Target, a RidA family protein from an Actinomycetes bacterium: MGKRGLGKVVHAGREMVWGKGAVAGGFVFLSGAEARADDTDDPVEGVAAQSELALERIKARLEEAGARLDDVVKFVWYLTDRALEQEFYAARDGWLARHAPKLLAERSYASTLLIVGLAKPEMLVEIDCIAWLGVDSRG

Starting binder, a nanobody: QVQLQESGGGLVQAGGSLRLSCAASGSSIRNRVVGWYRQAPGKQREFVAISDEIVAFYAGSVKGRFTISRDNAKNTVYLQMNSLEPEDTAVYYCNVYKGEFLYWGQGTQVTVSA

In silico complex, binder last:
């Protein structure tokens, strides 16, 4: 019943000092999903493409943890510029409608959006995610 | 910012069909997520259908009988309801996801008699 890590993050063939995430107490905590190509200096251009890439990474990491997108209880969305909000919302909503339509339709997750600086100048969006695997809930 | 007006509701016998329309104004529905929900008397509003430009998803109780669609040129969302049952009696609401907000129509009554 203890804490379990989800494995290493690798960029450009190098291991990072943080992991993909952790599972504890039935919750899955993912490291922030980066919105650029993993192993290249080539930017993924535009907030729509970056949002979709970050969401694809979240989906894959949830699956590695034994979770699904419908298990998400919290997203935190980080954008670098208010001017990107409308394009971001459209990409997010469209992606969720295709890959987690029940989650989107029921609005069964908490959500926070912030305008902040991110670690790299080419990043326009980063996404945090917490999911619930469902332990014996008795509640 | 977005105004939605449903129409096409009415009284229909079980086994019948209706097509609901939801005309949007103030903003385009192109590339936006749209949906239909319903509320029966004394019950909470419940999900019926949701779609983007590519895929649609339905509540289990209506899957195979109802079809959501859109006409972007008319800025209109539709719900084709076939094989209607008395349990489908409700006020039907359309919505559109835009920015931070869900925008809702005022609803149209569908009544299915046995």
């Amino acid at each position: 019943m203890g804490k379990r890590g989800l494995g290493k993050v690798v960029h450009a063939g190098r291991e990072m000092v943080w992991g993909k995430g952790a599972v504890a107490g039935g919750f899955v905590f993912l490291s922030g999903a980066e919105a650029r190509a993993d192993d290249t200096d080539d930017p993924v251009e535009g907030v729509a493409a970056q949002s979709e890439l970050a969401l694809e990474r979240i989906k894959a990491r949830l699956e590695e943890a034994g979770a699904r997108l419908d298990d998400v209880v919290k997203f935190v969305w980080y954008l670098t510029d208010r001017a990107l909000e409308q394009e971001f919302y459209a990409a997010r909503d469209g992606w969720l409608a295709r890959h987690a339509p029940k989650l989107l339709a029921e609005r069964s997750y908490a959500s926070t959006l912030l305008i902040v600086g991110l670690a790299k100048p080419e990043m326009l969006v980063e996404i945090d995610c917490i999911a619930w695997l469902g332990v014996d809930s008795r509640g | 910012q977005v105004q939605l007006q449903e129409s096409g509701g009415g009284l229909v016998q079980a086994g019948g069909s209706l097509r609901l329309s939801c005309a949007a104004s103030g903003s385009s529905i192109r590339n936006r997520v749209v949906g239909w929900y319903r509320q029966a008397p004394g019950k909470q509003r419940e999900f019926v259908a949701i779609s983007d430009e590519i895929v649609a998803f339905y509540a289990g109780s209506v899957k195979g009988r109802f079809t959501i669609s859109r006409d972007n040129a008319k800025n209109t969302v539709y719900l084709q309801m076939n094989s209607l049952e008395p349990e489908d009696t409700a006020v039907y609401y359309c919505n559109v996801y835009k920015g931070e907000f869900l925008y809702w129509g005022q609803g149209t009554q569908v009544t299915v008699s046995a």

The site is mostly helical, spanning target Q86 to E106, with strand residues W77 and S111 and loop residue R107. It mixes charged side chains, such as R92, D93 and R98, with nonpolar A97, P101, L104 and A105. Numbering is sequential along each chain and follows no antibody scheme.

All structures and binding effects here are model predictions, so experiments might show something different. Each candidate makes substitutions in the baseline, the best binder so far.

## Candidate 1

Q: What does V33D/L102W do in CDR1 and CDR3?

A: The predicted effect is negative. A nonpolar valine becomes charged and a leucine grows bulkier, but neither the start nor this candidate docks reliably, so contacts cannot explain the result.

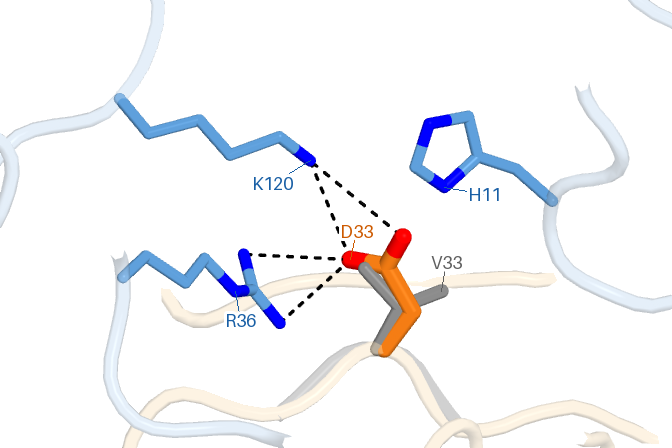
V33D near target H11, R36 and K120, with the old binder overlaid on the new pose (old side chain gray, new orange, target blue). The close-ups each come from a single predicted structure, whose polar contacts are dashed; the description keeps to bonds found in a majority of the models.

## Candidate 2

Q: How does D52Q/F57Q fare in CDR2?

A: It is a poorer predicted binder. Two neutral amides replace a negative charge and an aromatic ring, and the binder's placement stays uncertain.

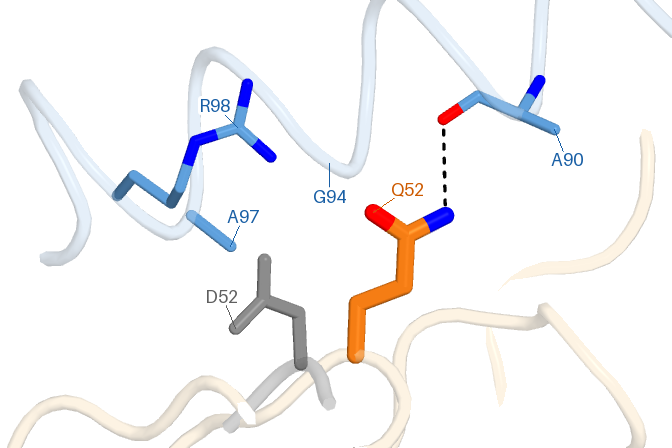
D52Q near target A90, G94, A97 and R98.

## Candidate 3

Q: What follows from V55F/Y97V?

A: The candidate is inferior by the score. CDR2 gains a ring while CDR3 loses one, with no dependable pose to show which matters.

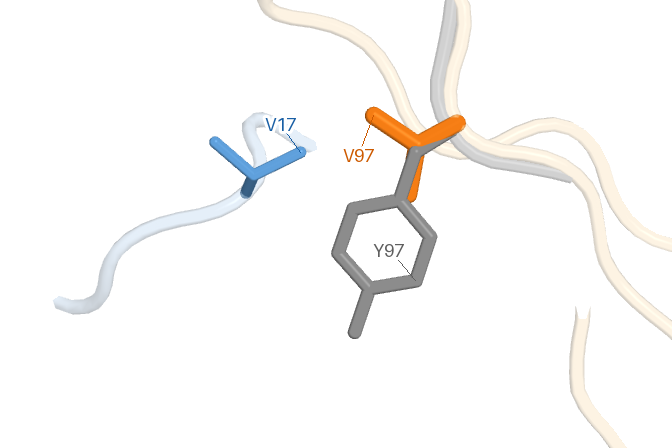
Y97V near target V17, with the old binder overlaid on the new pose.

## Candidate 4

Q: How does I54Y/G99R compare with the baseline?

A: Its predicted effect is negative. Both substitutions add bulk, and arginine brings positive charge to CDR3, but their contacts remain unresolved.

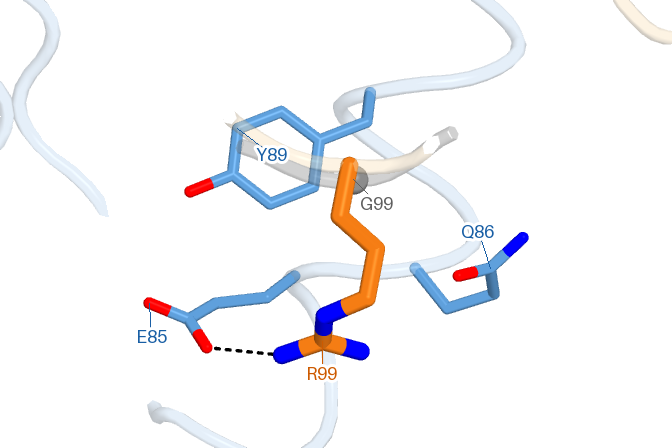
G99R near target E85, Q86 and Y89.

## Candidate 5

Q: What happens with Y97F/G99W in CDR3?

A: A poorer predicted binder results. Tyrosine loses its hydroxyl and flexible glycine becomes bulky tryptophan, again without a trustworthy pose.

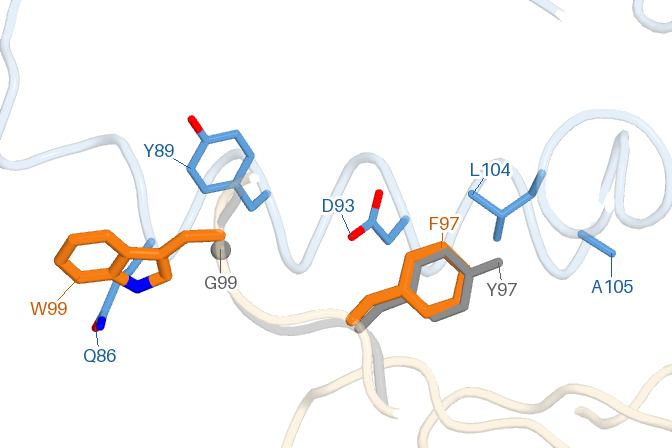
Y97F/G99W near target Q86, Y89, D93 and L104.

## Candidate 6

Q: Where does V33W/F57M rank?

A: By the score, it is inferior to the start. CDR1 gains a large ring and CDR2 trades one for a flexible chain. The docking is too uncertain to supply a reason.

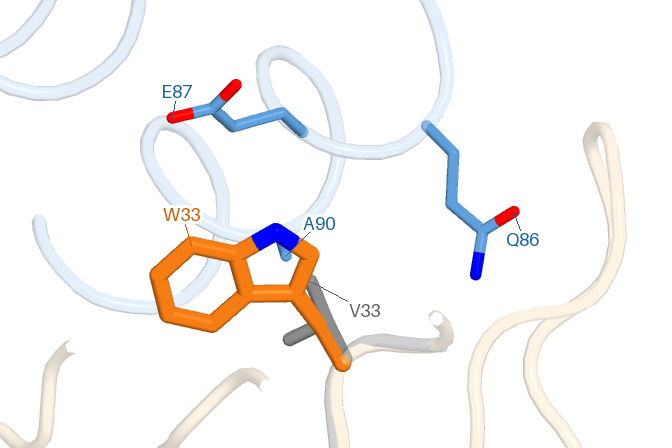
V33W near target Q86, E87 and A90, with the old binder overlaid on the new pose.

## Candidate 7

Q: What does Y97F/K98L do?

A: The predicted effect is positive, and both substitutions enter the baseline. A credible pose emerges, with binder F97 against target D93 and L104, while binder L98 has no consistent partner. A nonpolar ring plausibly suits the target leucine. However, Y97F also appears in candidate 5, so the accompanying substitution matters, and neither change earns sole credit.

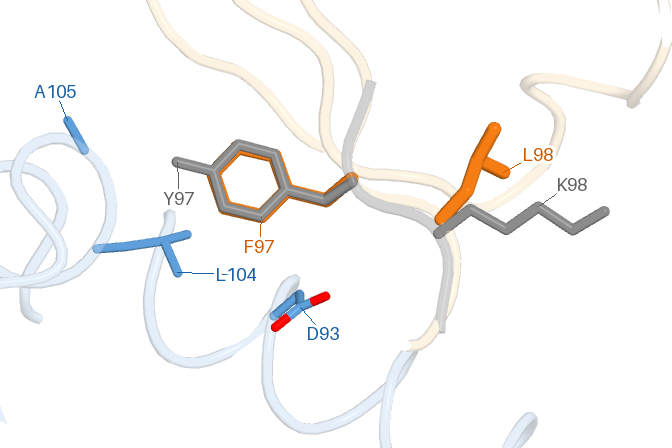
Y97F/K98L near target D93, L104 and A105.

## Candidate 8

Q: How does R32P/V55L fare?

A: It is a poorer predicted binder. In the baseline, binder R32 in CDR1 grazes target Q86 and A90, and binder V55 rests against target R98. The candidate has no reliable pose. Proline may distort the loop, or leucine may fit less well.

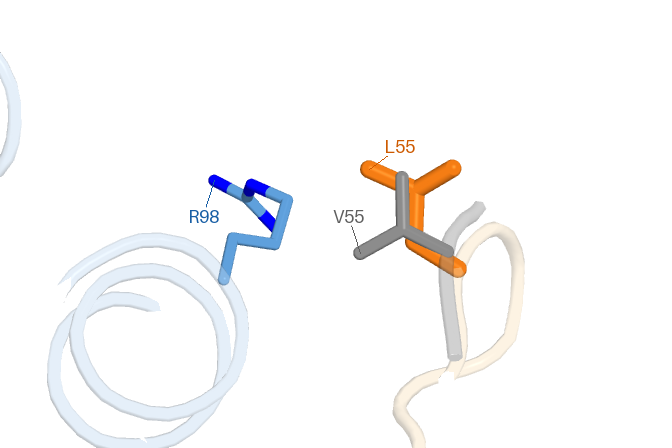
V55L near target R98.

## Candidate 9

Q: What comes of V55T/A56P in CDR2?

A: The pair is superior by the score and is carried forward. Binder V55 packs against target R98, whereas the more polar T55 only brushes it. Binder position 56 has no lasting contact before or after. Contacts do not explain the gain, though proline might stiffen the loop usefully.

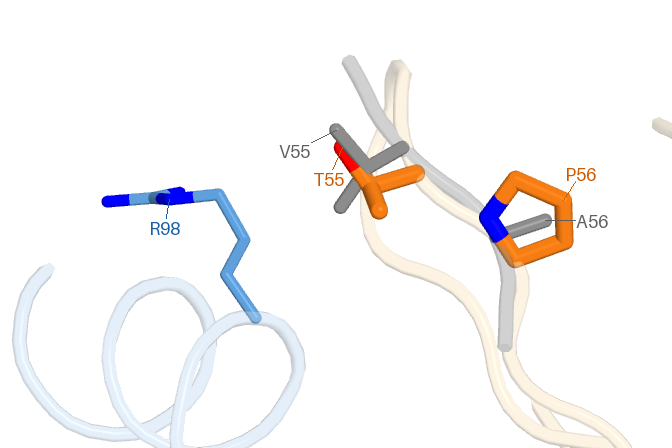
V55T/A56P near target R98.

## Candidate 10

Q: What is the effect of V33L/D52Q?

A: The predicted effect is strongly negative. Binder V33 sits against target D93, A97 and L104, while binder D52 packs against target R98 and forms a salt bridge with it. After substitution, the pose becomes uncertain. Leucine may crowd its neighbours, and neutral glutamine cannot preserve the charge pair.

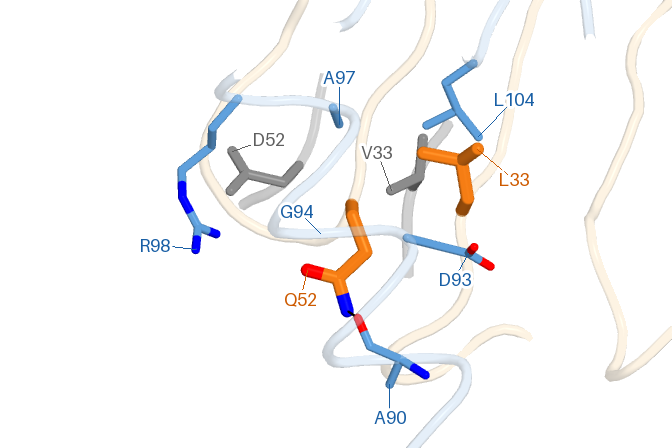
V33L/D52Q near target D93, A97, R98 and L104.

## Candidate 11

Q: How does D52G/F57H compare?

A: It is inferior by the score. Binder H57 still lies against target P101, as F57 does, but binder G52 loses the salt bridge to target R98 and only skims target A97. The missing charge pair is a likely cause, though histidine's greater polarity could contribute.

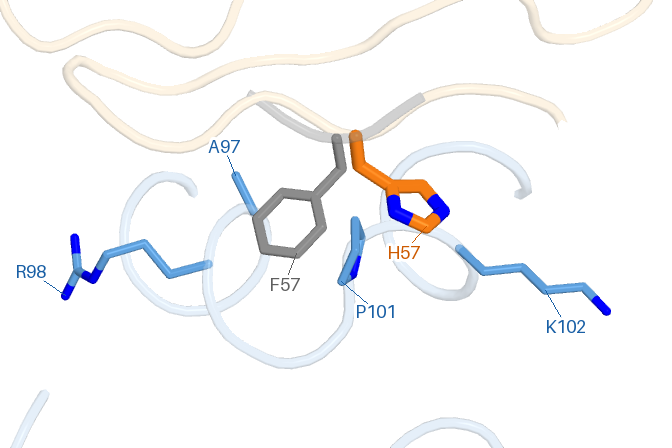
F57H near target A97, R98, P101 and K102.

## Candidate 12

Q: What happens with D52Q/F97K?

A: This is a far poorer predicted binder, with no dependable pose. It removes both the acid that pairs with target R98 and the ring beside target D93 and L104. Lysine might seem suited to D93, but it is probably a poor replacement for a flat, nonpolar surface.

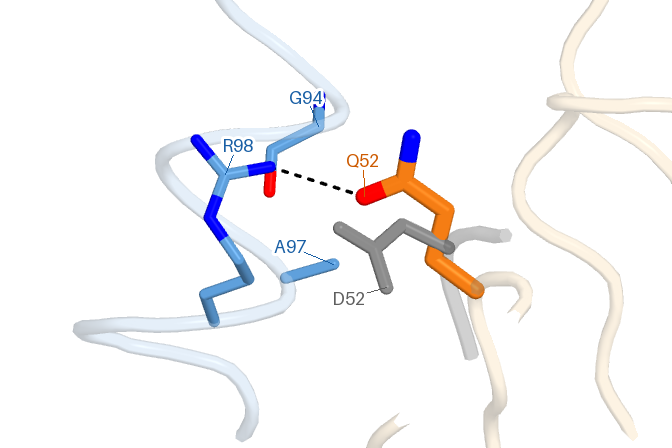
D52Q near target G94, A97 and R98.

## Candidate 13

Q: Where does D52S/G99W rank?

A: It is far inferior by the score, and its placement is unresolved. Serine lacks the charge to pair with target R98. Binder G99 lightly contacts target Q86, Y89, R92 and D93, so tryptophan may crowd that surface or restrict the loop.

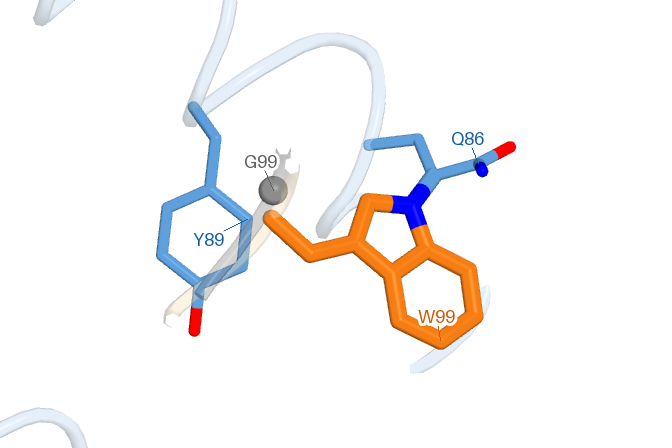
G99W near target Q86 and Y89.

## Candidate 14

Q: What does N31G do in CDR1?

A: The predicted effect is about neutral, so the baseline keeps N31. Asparagine and glycine both just graze target A90, suggesting that this side chain contributes little.

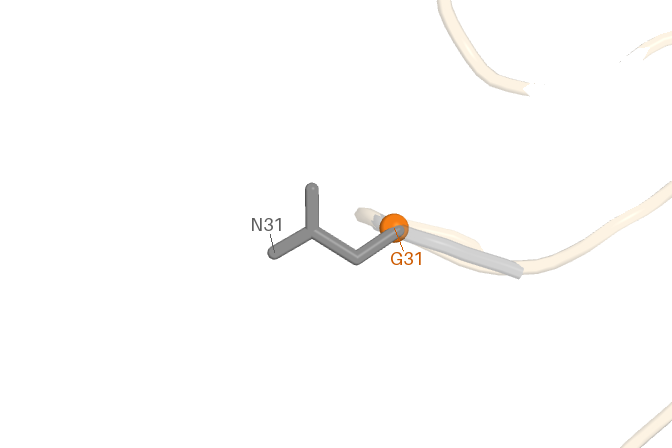
N31G, with no target residue close enough to draw.

## Candidate 15

Q: How does F97Y/G99L fare?

A: It is a poorer predicted binder. Binder Y97 keeps the packing against target L104 and adds a hydrogen bond to its backbone, but loses contact with target D93. Binder L99 presses against target Q86 and Y89, which glycine only brushes. Added contacts need not help: partly burying a hydroxyl or constraining the loop may cost more than they return.

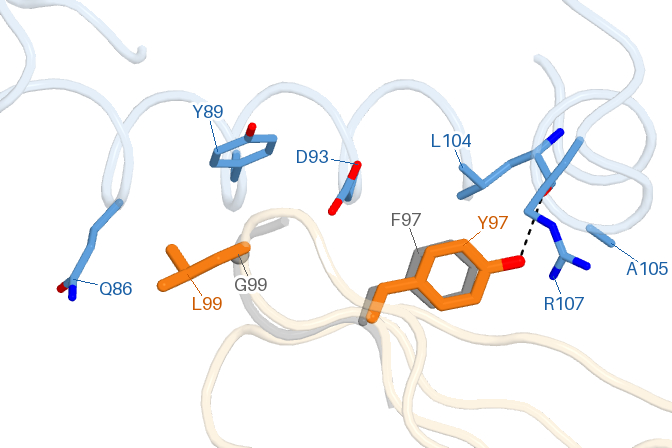
F97Y/G99L near target Q86, Y89, D93 and L104.

## Candidate 16

Q: What follows from V33K/L102D?

A: The predicted effect is strongly negative, and no reliable pose remains. Lysine puts a long, charged chain where valine meets nonpolar target A97 and L104, a probable mismatch. Binder L102 leans on target R107, so aspartate could in principle pair there, but the combined result shows no sign of that benefit.

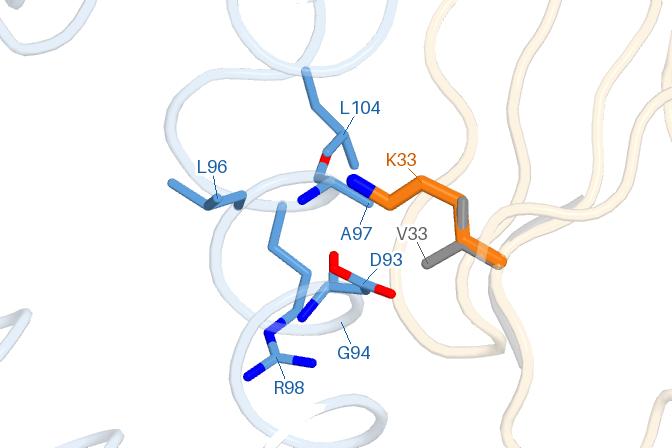
V33K overlaid on the earlier design's pose, near target D93, A97 and L104.

## Candidate 17

Q: What does F97T/G99Q do?

A: By the score, it is far inferior, and the docking becomes uncertain. Threonine probably cannot replace the ring against target D93 and L104, while glutamine adds bulk near target Q86 and Y89. Either could be responsible.

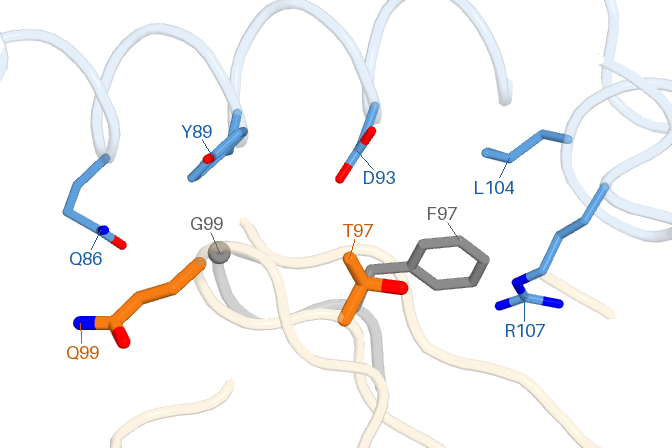
F97T/G99Q near target Q86, Y89, D93 and L104.

## Candidate 18

Q: What happens with L102G in CDR3?

A: It is a far better predicted binder and becomes the baseline. Glycine gives up leucine's contact with target R107, and binder F97 now packs there. Binder E100 gains a salt bridge to target R92, binder I50 exchanges target L104 for P101, and binder D52 stops packing against target R98. This single substitution accounts for the gain, perhaps because less bulk and more flexibility let CDR3 settle against the site.

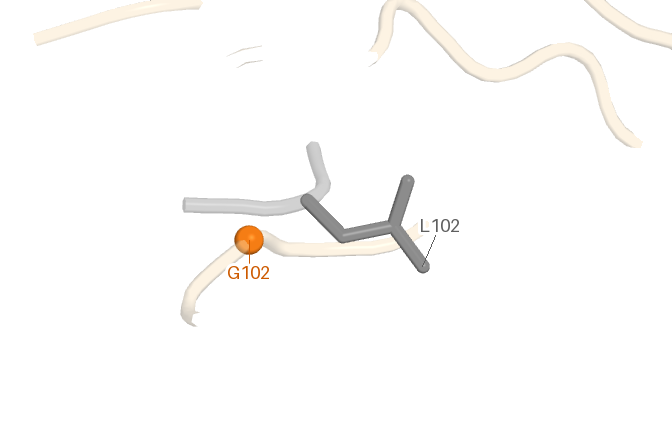
L102G, with the old binder overlaid on the new pose and no target residue close enough to draw.

## What the predictions favor

The best design is candidate 18, carrying V55T/A56P/Y97F/K98L/L102G: QVQLQESGGGLVQAGGSLRLSCAASGSSIRNRVVGWYRQAPGKQREFVAISDEITPFYAGSVKGRFTISRDNAKNTVYLQMNSLEPEDTAVYYCNVFLGEFGYWGQGTQVTVSA

It is a far better predicted binder than the start, with moderate confidence in its modelled interface.

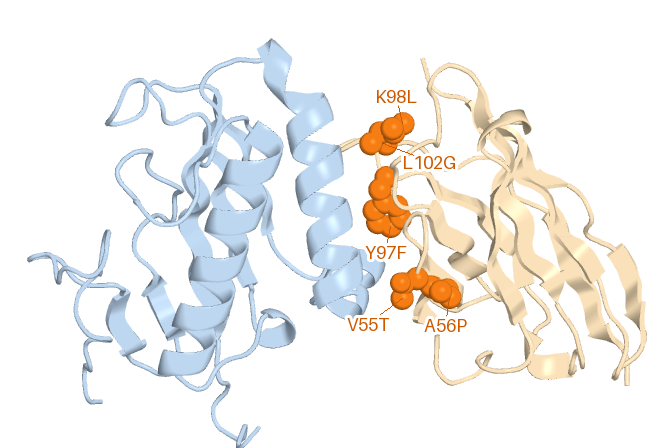
The final complex, with the target pale blue, the binder pale orange and side chains that differ from the start as orange spheres.

The predictions favor a nonpolar core. They prefer a compact valine at binder position 33, against target D93, A97 and L104, and phenylalanine at binder position 97, against target D93, L104 and R107. Another ring, binder F57, covers target P101 and K102. The binder's unchanged framework residues Y37, F47 and I50 gather around target A105, with Y37 hydrogen bonding to its backbone.

Polar contacts complete the interface. Binder E100 forms a salt bridge with target R92 and a hydrogen bond with target S111. Binder R32 and the backbone of binder L98 both hydrogen bond to target Q86.

Within the binder, the predictions favor glycine at 102 and, less certainly, at 99. They also favor keeping D52, although it is not among the final design's main contacts. They discourage bulk or charge at 33, larger residues at 99, and replacing phenylalanine at 57 or 97. These cautions come from paired substitutions, so the clearest single lesson is to remove the side chain at 102.